Biochemist: The target is a BLUF domain-containing protein from Betaproteobacteria: MKLTRLIYASTLAEPMSKADVEQILAASRQRNNDLGITGYLCVSPSHALQCLEGGRHSVNKLYNHIVRDSRHADVTLLRYIEAWRRLFPVWDMGFTPDLSTAAPQSARWHDESGFNPYLVESDLVENVIEALCERSERVELRA

The starting binder is a nanobody: QVQLQESGGGLVQPGGSLRLSCAASGTTVSRTVMGWYRQAPGKERELVASIGVRGRKVYAESVEGRFTISRDNVKNTLYLQMNSLKPEDTAMYYCRDEITDSWGQGTQVTVSS

Where do they meet?

Structural biologist: The nanobody's CDR2 loop lies against a helical, largely acidic stretch of the target, from Asp123 to Arg135, while CDR3 meets the target loop around Pro104 to Arg108. Numbering is sequential along each chain, without an antibody scheme. All structures and outcomes here are computed predictions, untested by experiment.

Biochemist: Do the binder mutations glycine 52 to tyrosine and aspartate 101 to serine together make association less stable?

Structural biologist: Yes, predicted association is far less stable. Gly52 grazes target Asn127, and Asp101 rests against target Gln105 and Ser106. The mutant has no reliable placement, and neither mutation can be blamed alone.

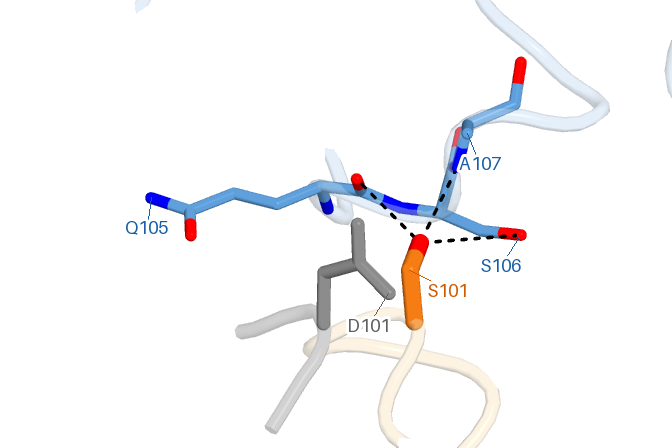
Aspartate 101 to serine, with the old side chain gray, the new one orange, and target Gln105, Ser106 and Ala107 blue. Dashes in these pictures mark polar contacts in a single prediction; the description keeps to bonds found in a majority of the models.

Biochemist: What is your verdict on arginine 54 to serine?

Structural biologist: Favourable; predicted binding goes up. Arg54 hydrogen-bonds to the backbone of target Leu87 and leans on target Glu130. Serine instead hydrogen-bonds to Glu130, whose carboxylate plausibly suits a small hydroxyl. This becomes the parent sequence, on which mutants are built until one beats it.

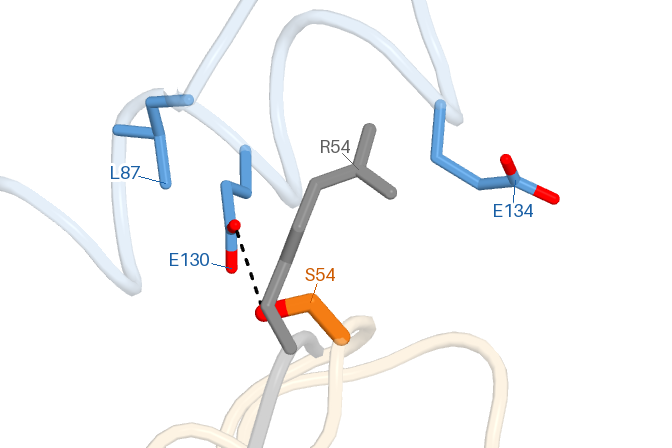
Arginine 54 to serine, near target Leu87, Glu130 and Glu134.

Biochemist: How would serine 54 to isoleucine change engagement?

Structural biologist: It greatly weakens modelled engagement, leaving no dependable pose. Isoleucine's branched hydrocarbon cannot replace the hydrogen bond to target Glu130, which may be why.

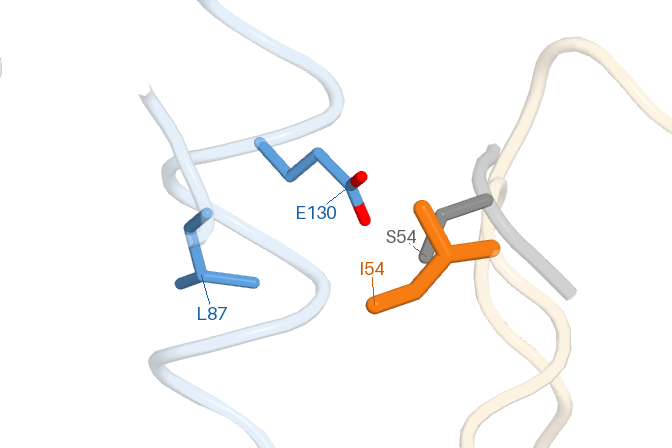
Serine 54 to isoleucine, near target Leu87 and Glu130.

Biochemist: Is isoleucine 51 to valine, with valine 58 to phenylalanine, deleterious?

Structural biologist: Yes, severely, in the prediction. Ile51 skims target Asn127, while Val58 sits against target Asp123 and Leu124. The mutant's position is uncertain; the ring might crowd the helix, but its effect isn't isolated.

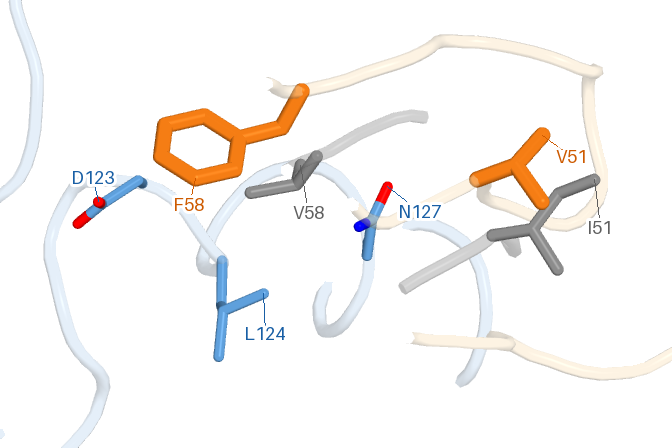
Isoleucine 51 to valine and valine 58 to phenylalanine, near target Asp123, Leu124 and Asn127.

Biochemist: Does glycine 52 to histidine destabilize association?

Structural biologist: Yes, computed stability falls sharply, and no convincing arrangement emerges. Even without a side chain, Gly52 brushes target Asn127 and Glu130, so a ring probably lacks room.

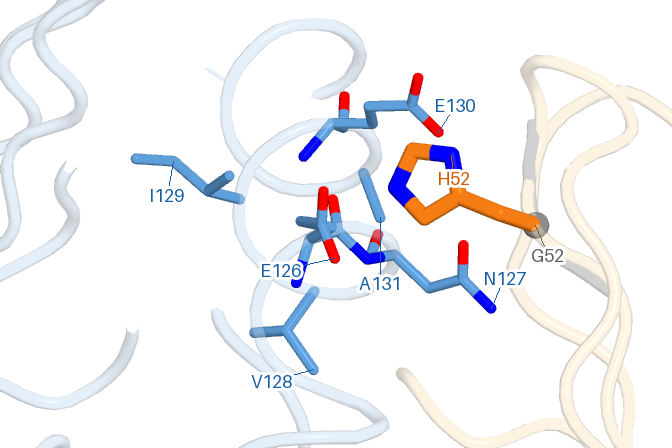
Glycine 52 to histidine, overlaid on the parent's pose near target Asn127 and Glu130.

Biochemist: Your verdict on valine 33 to asparagine with valine 58 to tyrosine?

Structural biologist: Very unfavourable; expected binding drops steeply. Val33 contacts target Asn127, and Val58 target Asp123 and Leu124, whereas the mutant cannot be placed reliably. Added polarity at 33 or bulk at 58 could be responsible.

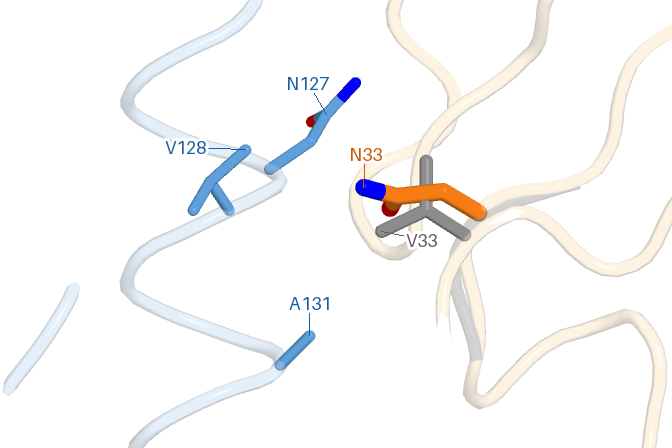
Valine 33 to asparagine, near target Asn127, Val128 and Ala131.

Biochemist: How would aspartate 101 to tyrosine change engagement?

Structural biologist: It greatly weakens predicted engagement. The residue leaves target Gln105 and Ser106 for target Ala102, Ala107 and His110, hydrogen-bonding to the histidine. Binder Asp97 also gains a salt bridge to target Arg135, and binder Arg96 no longer sits near target Arg108. These changes look helpful, so the contacts don't readily explain the loss.

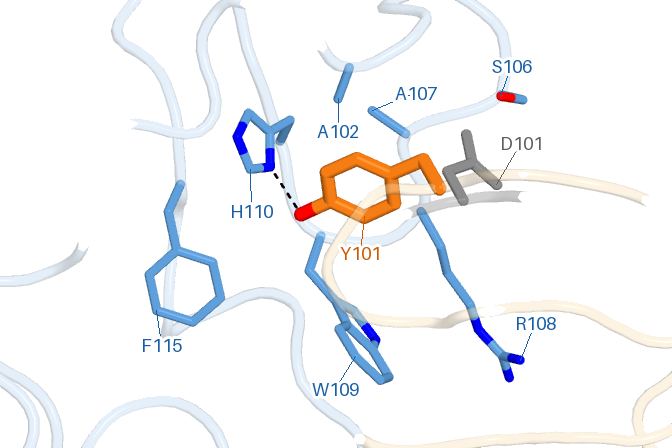
Aspartate 101 to tyrosine, near target Ala102, Ser106, Ala107 and His110.

Biochemist: Is arginine 96 to leucine, with isoleucine 99 to leucine, deleterious?

Structural biologist: No, it is predicted to be advantageous, and both join the parent sequence. Arg96 holds a positive charge near target Arg108; neutral Leu96 merely grazes target Ser106. Leu99 keeps isoleucine's contacts with target Pro104, Ala131 and Arg135, and its backbone hydrogen bond to target Gln105. Relieved repulsion is a plausible reason, though either mutation could contribute.

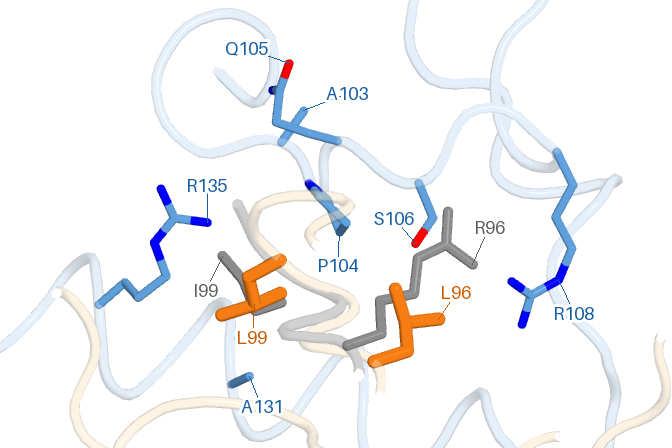
Arginine 96 to leucine and isoleucine 99 to leucine, near target Pro104, Arg108 and Arg135.

Biochemist: Does arginine 56 to lysine, with leucine 96 to alanine, make association less stable?

Structural biologist: Yes, modelled association becomes less stable. Lysine keeps the salt bridge to target Glu126 and adds hydrogen bonds to target Asp123 and Asn127. But Ala96 makes no lasting contact, and hydrogen bonds disappear between binder Ser50 and target Asn127, and between binder Glu98's backbone and target Ser106. Those losses may outweigh the gains.

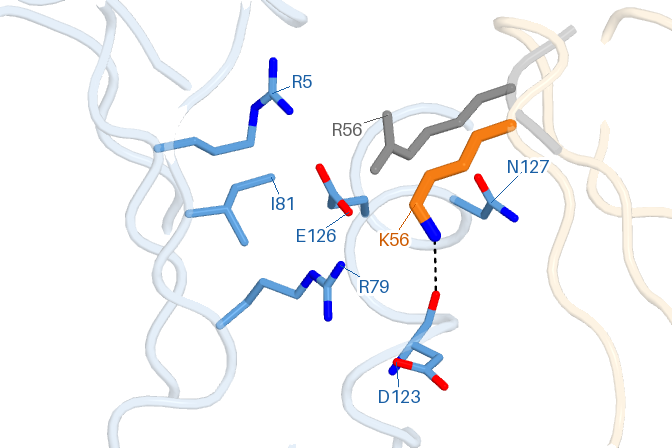
Arginine 56 to lysine, near target Arg79, Asp123, Glu126 and Asn127.

Biochemist: What verdict would you give glycine 52 to aspartate?

Structural biologist: Unfavourable; predicted binding falls a long way, with no trustworthy pose. Aspartate would bring negative charge beside target Glu130, but histidine's similar result suggests space is the shared problem.

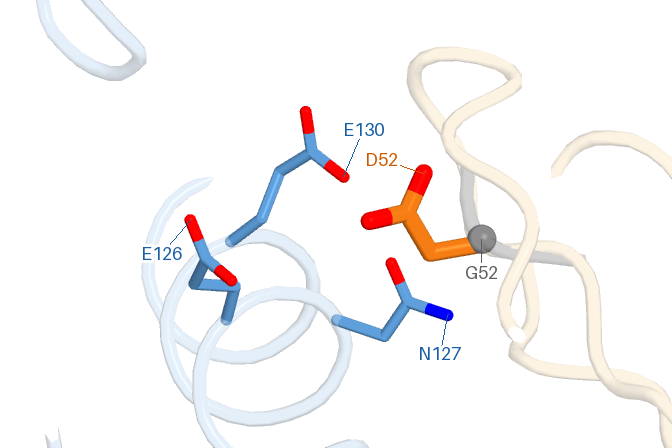
Glycine 52 to aspartate, overlaid on the parent's pose near target Glu126, Asn127 and Glu130.

Biochemist: How would valine 53 to lysine, with serine 54 to histidine, affect engagement?

Structural biologist: Computed engagement is much weaker. In the parent sequence, Val53 nestles against target Glu130 and Ala131, and Ser54 hydrogen-bonds to that glutamate. The mutant finds no clear pose, so offering this acidic helix a positive charge apparently isn't enough.

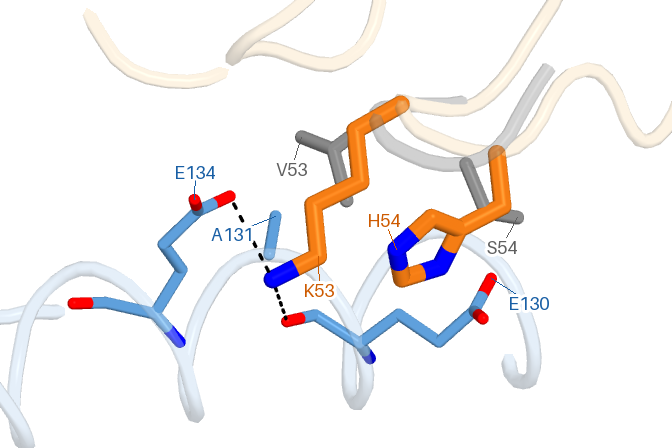
Valine 53 to lysine and serine 54 to histidine, near target Glu130, Ala131 and Glu134.

Biochemist: Is glutamate 98 to phenylalanine deleterious?

Structural biologist: No, it is predicted to be about neutral. Phenylalanine gives up hydrogen bonds to target Ser106 and a salt bridge to target Arg108, but still touches target Trp109 and reaches target Leu124. Binder Leu99 loses its hold on target Pro104 and Gln105, while binder Val53 and Asp101 gain contacts. New packing may offset the lost bonds. The parent sequence keeps glutamate.

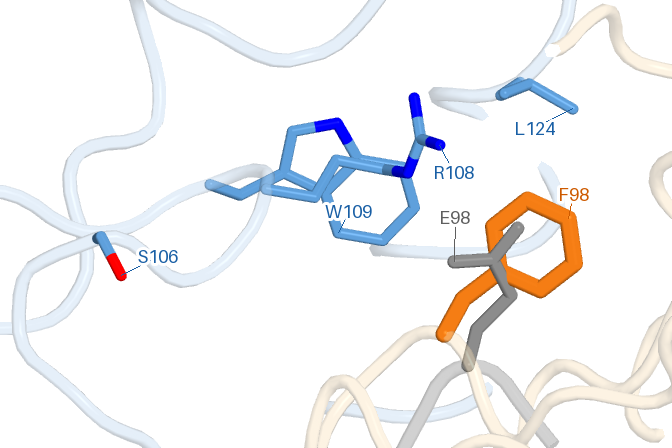
Glutamate 98 to phenylalanine, near target Ser106, Arg108, Trp109 and Leu124.

Biochemist: Does isoleucine 51 to tyrosine, with arginine 56 to lysine, destabilize association?

Structural biologist: Yes, expected stability is far lower. Tyrosine, like isoleucine, only skims target Asn127. Lysine still touches target Glu126, but without the salt bridge. That loss may matter, though lysine keeps the bridge in the earlier pairing.

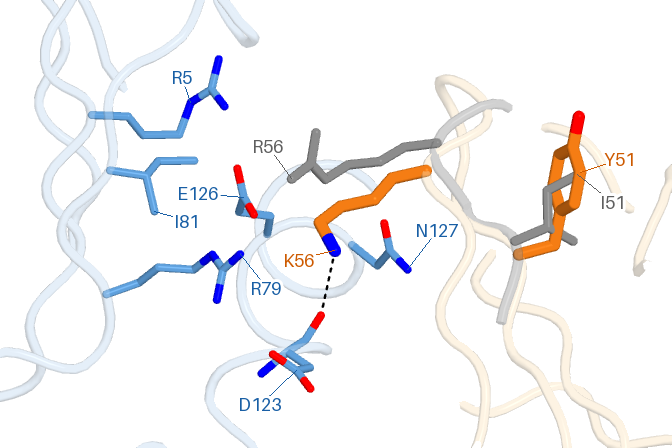
Isoleucine 51 to tyrosine and arginine 56 to lysine, near target Arg79, Glu126 and Asn127.

Biochemist: Your verdict on glutamate 98 to glutamine with aspartate 101 to leucine?

Structural biologist: Strongly unfavourable; modelled binding plunges and the pose is unresolved. Both acids contact the target loop, where Glu98 pairs with target Arg108. Since phenylalanine at 98 is tolerated, losing that salt bridge alone is an unlikely explanation.

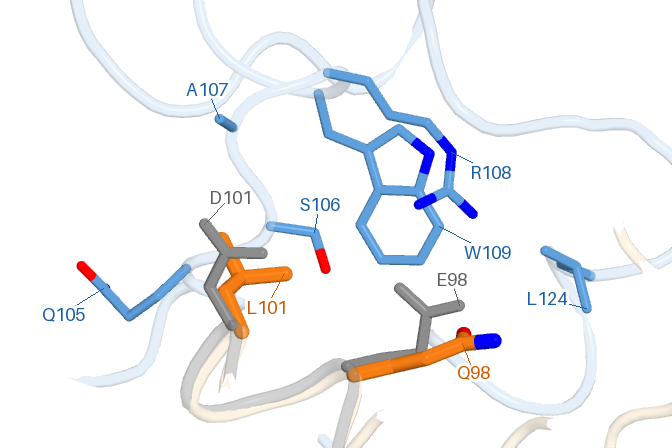
Glutamate 98 to glutamine and aspartate 101 to leucine, overlaid on the parent's pose near target Gln105, Ser106 and Arg108.

Biochemist: How would valine 53 to histidine change engagement?

Structural biologist: It weakens predicted engagement. Histidine trades contact with target Glu130 and Ala131 for target Glu134. Although binder Ser54 gains a backbone hydrogen bond to Glu130, compact valine probably fits the helix better.

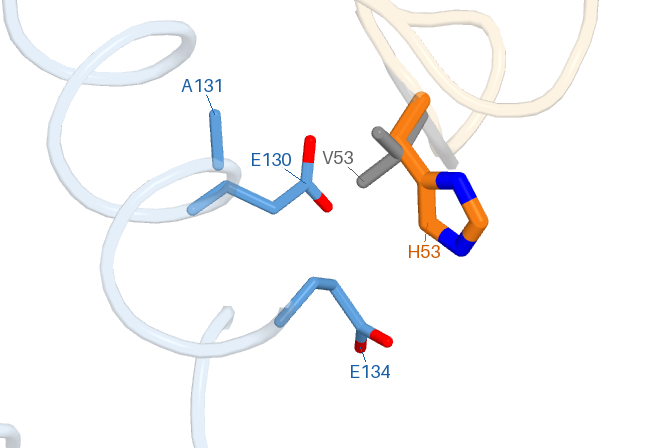
Valine 53 to histidine, near target Glu130, Ala131 and Glu134.

Biochemist: Is threonine 32 to serine deleterious?

Structural biologist: No, it is computed to be advantageous and enters the parent sequence. Neither residue at this CDR1 position consistently touches the target, so contacts don't explain the gain.

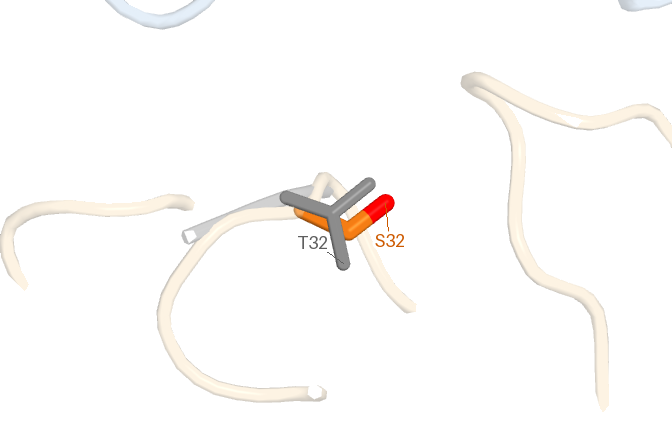
Threonine 32 to serine, with no target residue close enough to show.

Biochemist: Does valine 33 to leucine, with serine 54 to arginine, make association less stable?

Structural biologist: No, predicted association becomes more stable, and both are kept. Val33 touches only target Asn127; leucine also reaches target Pro104, Trp109 and Val128, spanning loop and helix. Arg54 replaces serine's hydrogen bond with packing against target Glu130 and a salt bridge to target Glu134. Meanwhile binder Arg31 loses its bridge to Glu134, and binder Leu99 leaves target Ala131. Arginine fares worse than serine earlier, so its value may depend on its neighbours, or leucine may supply the gain; the two aren't separated.

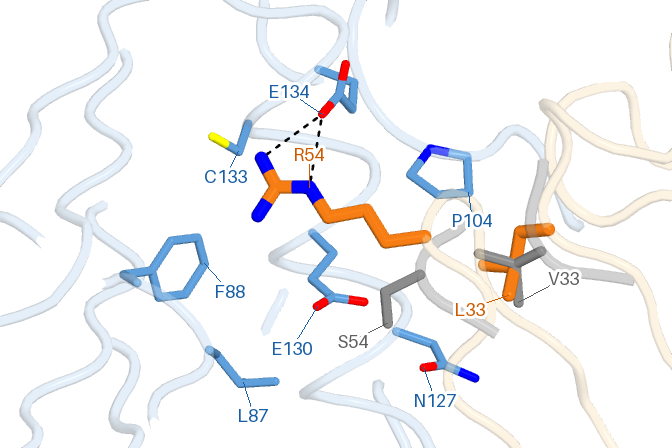
Valine 33 to leucine and serine 54 to arginine, near target Pro104, Asn127, Glu130 and Glu134.

Biochemist: Which design is best overall?

Structural biologist: That last mutant, which has a confidently modelled interface and is predicted to bind far better than the start. It carries Ser32, Leu33, Leu96 and Leu99, with Arg54 restored: QVQLQESGGGLVQPGGSLRLSCAASGTTVSRSLMGWYRQAPGKERELVASIGVRGRKVYAESVEGRFTISRDNVKNTLYLQMNSLKPEDTAMYYCLDELTDSWGQGTQVTVSS

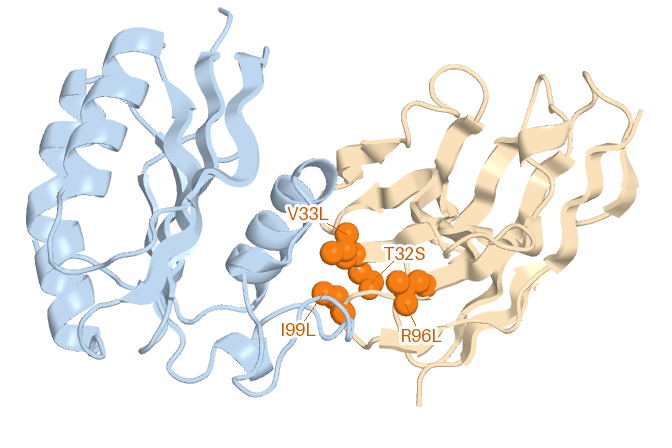
The final complex, with the target pale blue, the binder pale orange, and side chains differing from the start as orange spheres.

Biochemist: What does this target want from a binder?

Structural biologist: Along the target helix, the predictions favor binder Gly52, compact Val53 and Val58, and Arg56 paired with target Glu126. Binder position 54 suits a polar partner for the target's glutamates: serine, or arginine alongside Leu33, whose hydrophobic side chain reaches both helix and loop.

At the target loop, they favor uncharged Leu96 together with Leu99, and retaining Asp101; position 98 accepts glutamate or phenylalanine. Away from the contacts, binder Ser32 is preferred. They argue against side chains at 52, histidine at 53, isoleucine at 54 and tyrosine at 101. Aromatics at 51 or 58 and lysine at 56 also look risky, though they appear only in double mutants.